Shaping a nanobody against a bacterial ferredoxin domain

Target, a bacterial 2Fe-2S ferredoxin-type domain-containing protein: MTQDNKCKVVFRKDGEKIQLDDIDTGKTLLEIANENDVQIDQACGGNGVCTTCMVKVKSGSENLNEMTEKEEMMGLDPEQPEVRLGCQCIVNGGCCDAEIAF

Starting binder, a nanobody (VHH) of 119 residues: EVQLLESGGGLVQPGGSLRLSCAASGRPSSLIFMAWFRQAPGKERELVSEINIFVFIYYADSVKGRFTISRDNSKNTLYLQMNSLKPEDTAVYYCNAFWRDDGWFEFYWGQGTLVTVSS

Here is the predicted structure of the unmutated complex.
């Protein structure tokens, strides 16, 4: 059981790991990255109309919201939830471990 | 295995046009999107335009109205029609594709084609 309203987020890029503890729930992975100086591309500004904020979720998909309509319209598969758009993933608790794709 | 090969780059005067092509070889099982990125000397790579399997298209603000992304009917070749070219468009242009293959996700990148816009 995780504590309400807090989560842990791990970002992975180029073999490096950045662990963020005590993150408030209810934020997107992109918002969390921006607030904590983790570089993630966002060509469309987080509007779900491009793929540059894409992540591969290594663990903790169950702690994210369901795949959004925007994600499906971008061609992502809700039956394969390990590939998500960071601007569309809301972290609801627990731990999420995500590899930045770009 | 998919390989991407860009062509069509070159030297062109401001206001000119070029058409870039990206030929995909191999047998993709499930294309998700294809895109053009560019990288100018000393700058970070940036997304220029993207097209997905539902024909949703994204253009960077700097190229809207001047560039047109498309694919042919065979779905094996991606194009970028570049009109009204400016010196700021000078860069190496890269083709990118994202495939799903039997539960596996792969990004593929081409080698790049140089576009120089210069008087």
């Amino acid at each position: 059981m995780t504590q309400d309203n807090k989560c842990k987020v791990v970002f992975r890029k180029d073999g490096e790991k950045i662990q963020l503890d005590d993150i408030d729930t209810g934020k997107t992975l992109l918002e969390i990255a921006n607030e904590n100086d983790v570089q993630i591309d966002q060509a469309c500004g987080g509007n779900g109309v491009c793929t540059t904020c894409m992540v591969k979720v290594k663990s903790g998909s169950e702690n994210l919201n369901e795949m959004t309509e925007k994600e499906e319209m971008m061609g992502l598969d809700p039956e394969q939830p390990e590939v998500r758009l960071g601007c569309q993933c809301i972290v609801n608790g627990g731990c999420c471990d995500a590899e930045i794709a770009f | 295995e998919v390989q991407l090969l860009e062509s069509g780059g070159g030297l062109v005067q401001p206001g000119g046009s070029l058409r870039l092509s990206c030929a995909a070889s191999g047998r993709p099982s499930s294309l998700i999107f294809m895109a053009w990125f560019r990288q100018a000397p000393g700058k970070e790579r940036e997304l220029v335009s993207e097209i997905n399997i539902f024909v949703f298209i994204y253009y960077a603000d700097s190229v809207k109205g001047r560039f047109t992304i498309s694919r042919d009917n065979s779905k094996n070749t991606l194009y970028l029609q570049m009109n009204s070219l400016k010196p700021e468009d000078t860069a190496v242009y890269y083709c990118n594709a994202f495939w799903r293959d039997d539960g596996w996700f792969e990004f593929y990148w081409g080698q790049g084609t140089l576009v120089t816009v210069s008087s």

The site consisted mostly of target loops, including A43, C44, V49 to T52, G75 and F102, along with helical residues E72 to M74 and strand residues M54, K56 and V83. The nanobody met it with all three CDR loops and with framework residues F37, L47 and W109. Numbering runs sequentially along each chain, without an antibody scheme. All structures and binding effects here were computed, and none was measured. Each round made substitutions in the reference, the best binder so far, which at first was the starting design.

Round 1 combined Y58→M and F105→Y. In CDR2, Y58 lay against target A43 and C44 and hydrogen-bonded to the A43 backbone, while F105 in CDR3 rested on target Q80 and V83. By the model's reckoning, the variant bound about as well as the reference, which was kept. M58 held only its packing on A43, whereas Y105 added target E82 and a hydrogen bond to the target D77 backbone. Binder F33 also reached target F102. Gains and losses may have cancelled.

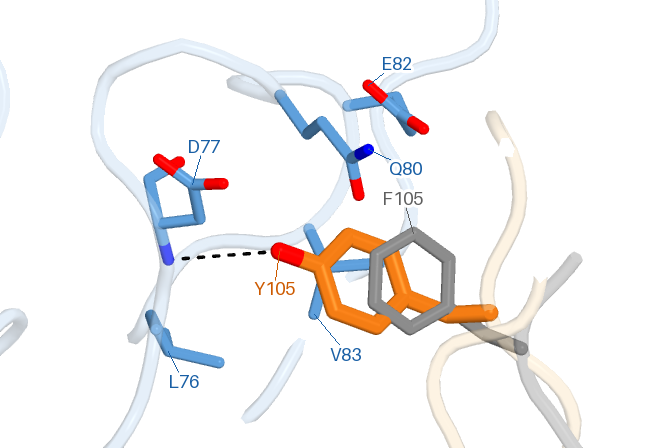
F105→Y beside target D77, Q80, E82 and V83, with the old side chain gray, the new one orange and target residues blue. Only one of the repeated predictions is pictured each time, with dashes for its possible hydrogen bonds; some don't hold up in repeat predictions, and the text doesn't count them.

Round 2 made F33→H, N52→Y and F54→I. F33 in CDR1 covered target T51 and M54, and in CDR2, N52 touched target M74 and F54 touched target M73 and G75. Together the substitutions severely compromised predicted affinity and were dropped. The variant could not be placed reliably on the target. A more polar ring at 33 or crowding at 52 could have been responsible.

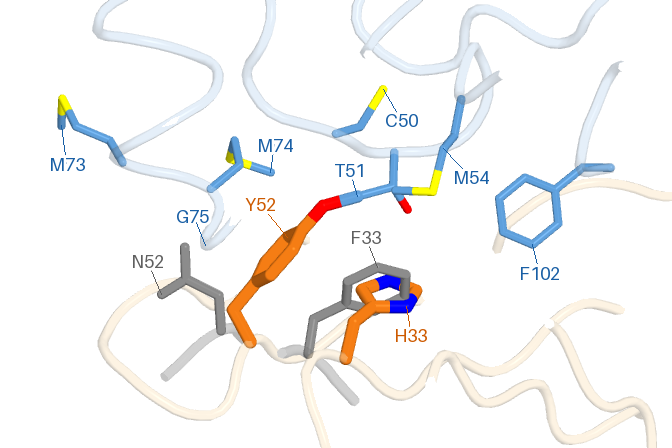
N52→Y and F33→H near target T51, M54, M74 and F102.

Round 3 paired F33→N with F56→V, replacing rings that lay on target T51 and M54 and, from CDR2, on target M73. Computed affinity decreased, and the reference stood. With no dependable structure, one can only infer that the smaller side chains left nonpolar target surface uncovered.

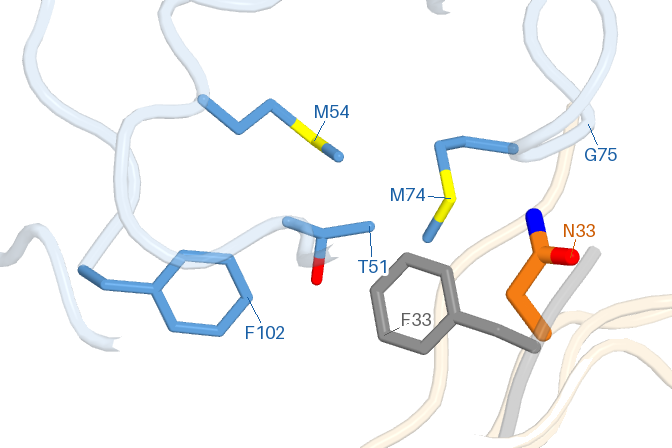
F33→N near target T51, M54 and F102.

Round 4 introduced N52→H and F54→N, at the positions touching target M74 and target M73 and G75, respectively. The model rated the variant about level with the reference, so it was not adopted. H52 still leaned on M74 and gained a hydrogen bond to its backbone, and N54 bonded to the backbone of target E72 and M73. Binder F56 shifted from M73 to target V49 and M74, and F33 reached target F102. Polar bonds to the main chain apparently made up for the lost ring.

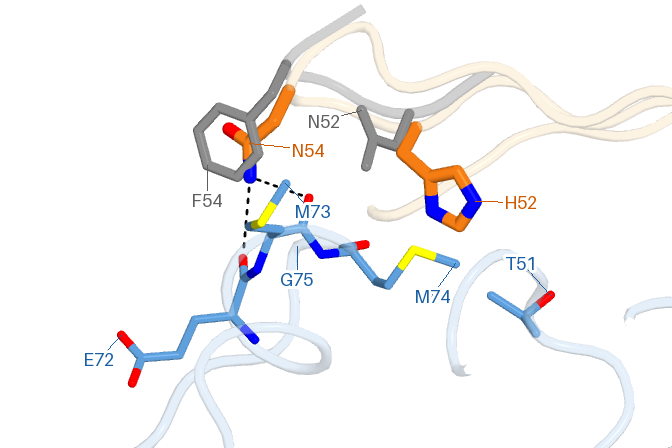
F54→N and N52→H alongside target E72, M73, M74 and G75.

Round 5 brought F33→D, E50→V and G103→S. F33 covered target T51 and M54, E50 in CDR2 hydrogen-bonded to both the side chain and backbone of T51, and G103 in CDR3 only grazed target Q80. This set impaired predicted affinity and was discarded. The binding geometry was uncertain, but valine's side chain cannot form hydrogen bonds, and aspartate would plausibly be a poor neighbor for a nonpolar methionine.

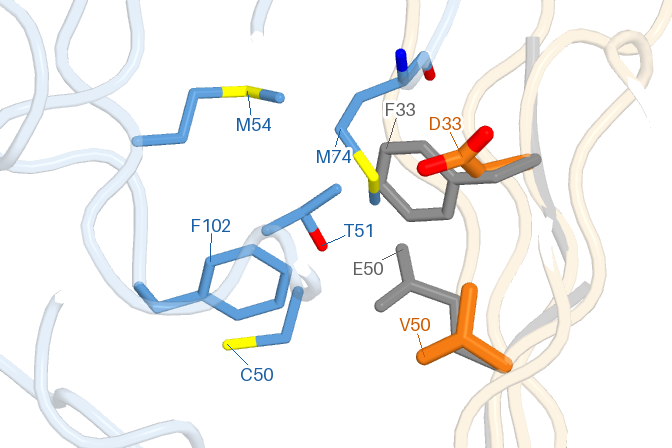
F33→D and E50→V near target T51 and M54, with the variant overlaid on the earlier design's pose.

Round 6 made E50→F and F56→I, at the hydrogen-bond partner of target T51 and the ring on target M73. Modelled affinity fell sharply, leaving the reference in place. No trustworthy complex emerged. Phenylalanine at 50 would have put a bulky ring against the polar groups of T51, a likely cost, although I56 may have shared the blame.

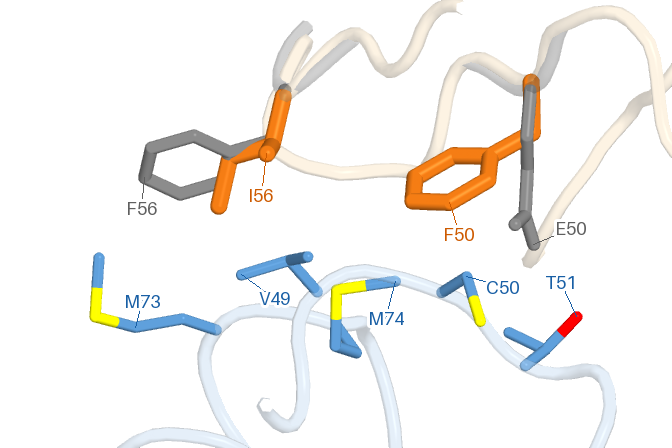
E50→F and F56→I near target T51, M73 and M74, with the variant superimposed on the earlier design's pose.

Round 7 combined E50→Y, F98→H and F107→I. E50 was bonded to target T51, while in CDR3, F98 lay on target M54 and F107 on target M54, A101 and F102. By the model's estimate this was a much weaker binder, and it was set aside. Its contacts could not be assigned. Tyrosine's hydroxyl, at the end of a rigid ring, may have been unable to stand in for the carboxylate, and the nonpolar cover over M54 was altered at the same time.

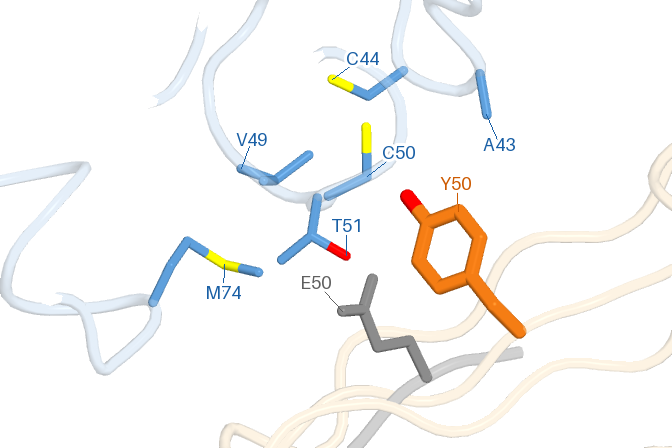
E50→Y near target V49, C50 and T51.

Round 8 tried F33→S and Y58→E, exchanging the rings on target T51 and M54 and on target A43 and C44. The pair greatly reduced expected affinity and was not kept. The model settled on no convincing arrangement. Serine probably covered too little, and glutamate brought a charge to a largely nonpolar loop surface.

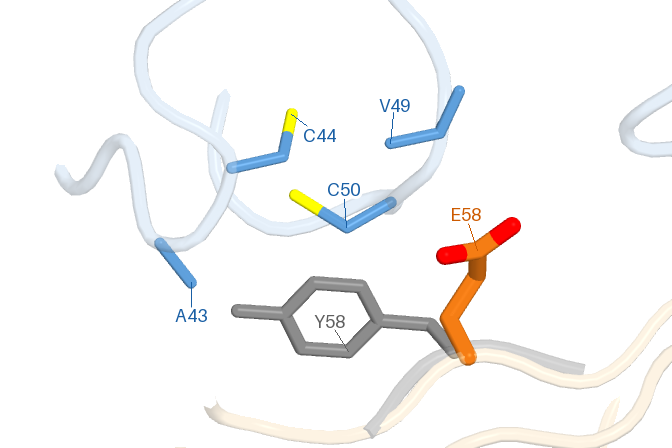
Y58→E beside target A43, C44, V49 and C50, with the variant laid over the earlier design's pose.

Round 9 joined E50→T, at the residue bonded to target T51, with F105→Y, at the ring on target Q80 and V83. Predicted affinity declined, and the reference was unchanged. The pose was again doubtful. Since Y105 had been tolerated in round 1, suspicion fell mainly on T50, which is polar but perhaps too short to make glutamate's bonds.

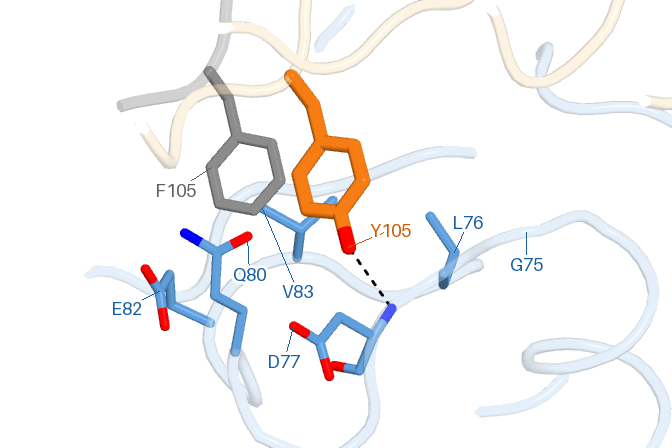
F105→Y near target D77, Q80, E82 and V83.

Round 10 made I32→L and F54→N. I32 in CDR1 rested on target G75, and F54 on target M73 and G75. The variant was reckoned about as good a binder as the reference and did not replace it. L32 merely brushed G75, and N54 only skimmed target E72, M73 and G75. That such loosening cost so little suggested that neither contact was a main anchor.

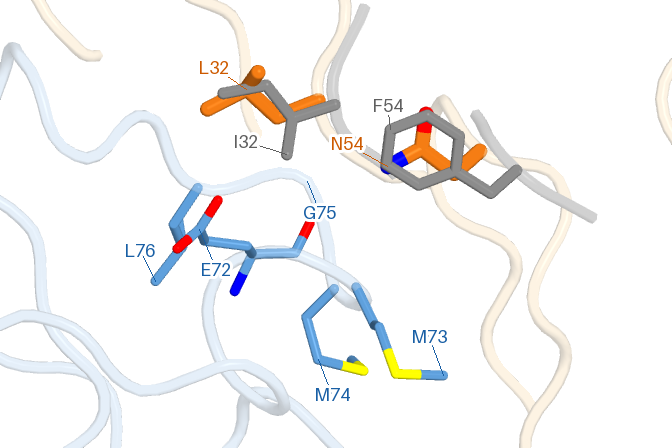
F54→N and I32→L along target E72 to L76.

Round 11 introduced F33→Y, R100→S and F105→S. F33 covered target T51 and M54, R100 in CDR3 formed a salt bridge with target D77, and F105 lay on target Q80 and V83. The combination badly weakened computed affinity and was abandoned. Without a credible structure the causes could not be separated, but there may have been no room for a hydroxyl at 33, and serine at 105 offered little packing surface.

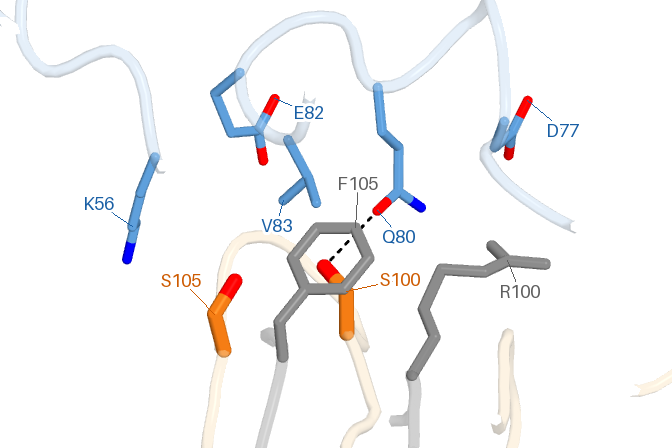
F105→S and R100→S near target K56, D77, Q80 and V83.

Round 12 paired N52→R with Y58→E, where the old residues touched target M74 and target A43 and C44. Predicted affinity dropped steeply, so the reference remained. No reliable contacts were available. Both substitutions set charges against mostly nonpolar surface, and glutamate at 58 had now featured in a large loss with different partners, which made it a reasonable suspect.

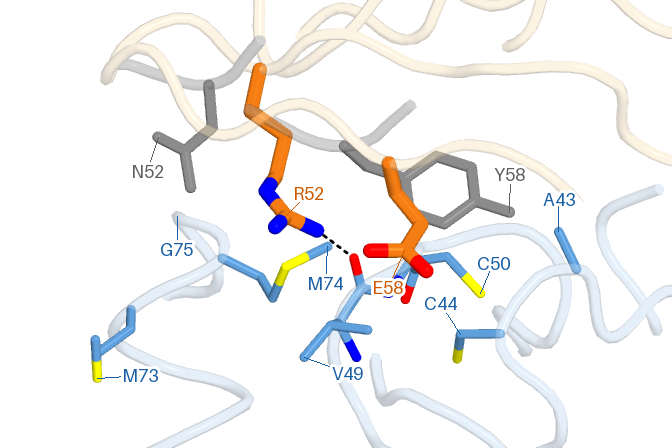
N52→R and Y58→E near target A43, C44, M73 and M74.

Round 13 combined Y58→W, R100→P and G103→F. Y58 sat on target A43 and C44, R100 paired with target D77, and G103 was in faint contact with target Q80. The model judged the variant a weaker binder, and it was passed over. Its placement was unclear. Tryptophan may have been too large, or adding proline and removing glycine may have distorted CDR3.

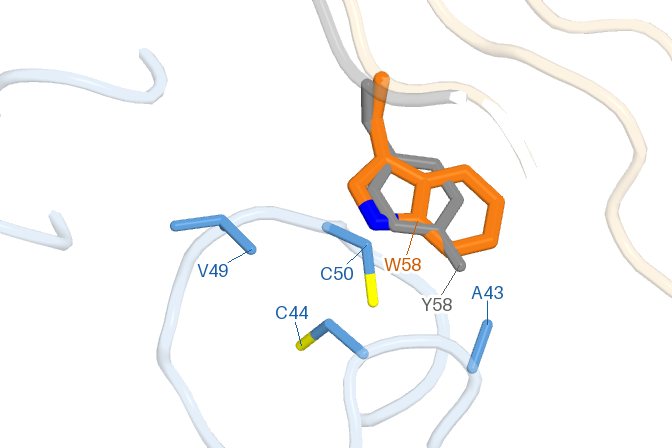
Y58→W beside target A43, C44, V49 and C50.

Round 14 made F56→N and Y58→F. F56 lay on target M73, and Y58 on target A43 and C44, with a hydrogen bond to the A43 backbone. Together they improved predicted affinity, and the variant became the reference. N56 hydrogen-bonded to the M73 backbone. F58 gave up its hydrogen bond but kept A43 and C44 and extended to target V49 and C50, while binder F33 reached target F102. Shedding the hydroxyl may have let the ring settle more fully against the loop, though neither substitution was tested alone.

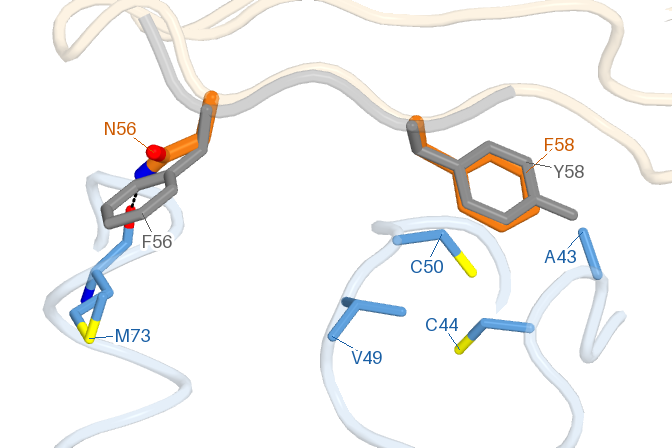
Y58→F and F56→N with target A43, C44, V49, C50 and M73.

Round 15 introduced I32→V and F107→L, at the residues lying on target G75 and on target M54, A101 and F102. Computed affinity increased, and both were carried into a new reference. The smaller side chains kept the same partners, and binder R100 gained a hydrogen bond to the G75 backbone. Trimming them may have allowed a closer fit, but the contacts explained little of the gain.

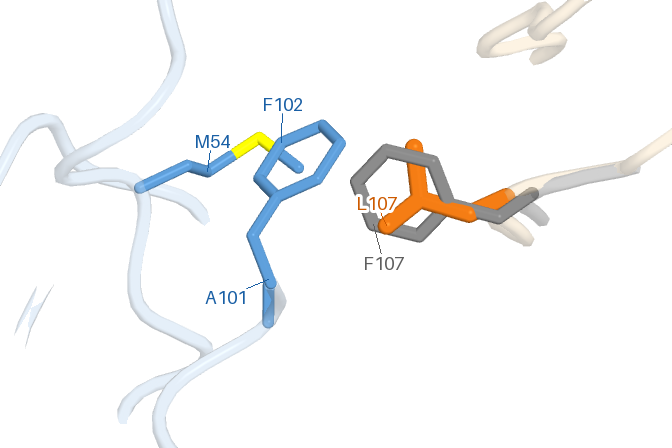
F107→L against target M54, A101 and F102.

Round 16 combined F54→Y, N56→F and R100→G. In the reference, F54 lay on target M73, N56 bonded to the M73 backbone, and R100 bonded to the target G75 backbone while touching target D77 and Q80. By the model's reckoning the variant was a stronger binder, and it became the reference. Y54 rested on G75, and the restored F56 lay on target V49 and M74. G100 made no lasting contact, and binder F105 lost touch with target E82. Arginine was evidently dispensable here. New CDR2 packing or a more flexible CDR3 might explain the gain, but no single substitution could be credited.

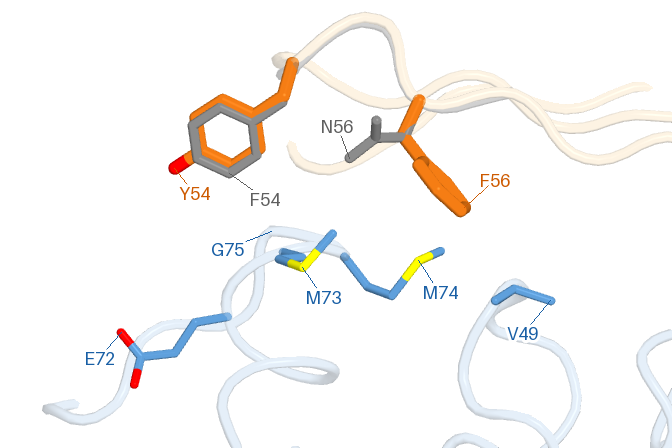
F54→Y and N56→F near target V49, M73, M74 and G75.

This was the best design overall, carrying I32→V, F54→Y, Y58→F, R100→G and F107→L. It was predicted to bind far better than the start, with moderate confidence in the modelled interface.

Final binder: EVQLLESGGGLVQPGGSLRLSCAASGRPSSLVFMAWFRQAPGKERELVSEINIYVFIFYADSVKGRFTISRDNSKNTLYLQMNSLKPEDTAVYYCNAFWGDDGWFELYWGQGTLVTVSS

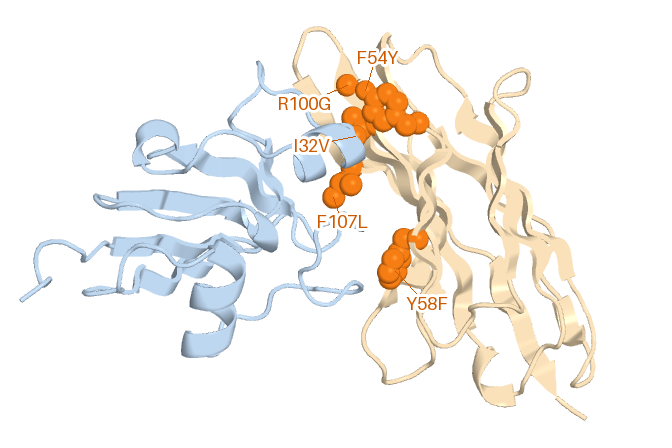
The final complex, with the target pale blue, the binder pale orange and side chains that differ from the start as orange spheres.

For this target, the predictions favor a broad nonpolar face around a polar anchor, binder E50 bonded to target T51. They also favor keeping binder F33 over target T51, M54 and F102. Every variant that changed either position fared worse, although always in company with other substitutions. Binder F37, L47, F98, L107 and W109 supplied further packing across target A43, T52, M54, V83, A101 and F102, while binder F105 ended with a backbone hydrogen bond to target K56.

At binder position 58, the predictions favor phenylalanine against the target loop around A43 and C50, with tyrosine and methionine workable. Facing target M73 to G75, they allow more latitude: a compact nonpolar residue at 32, asparagine or histidine at 52, and either a ring or a hydrogen-bonding asparagine at 54 and 56. Position 100 needed no salt bridge. The choices to avoid, on this combined evidence, are replacing E50 or F33, glutamate or tryptophan at 58, arginine or tyrosine at 52, and valine or isoleucine at 56.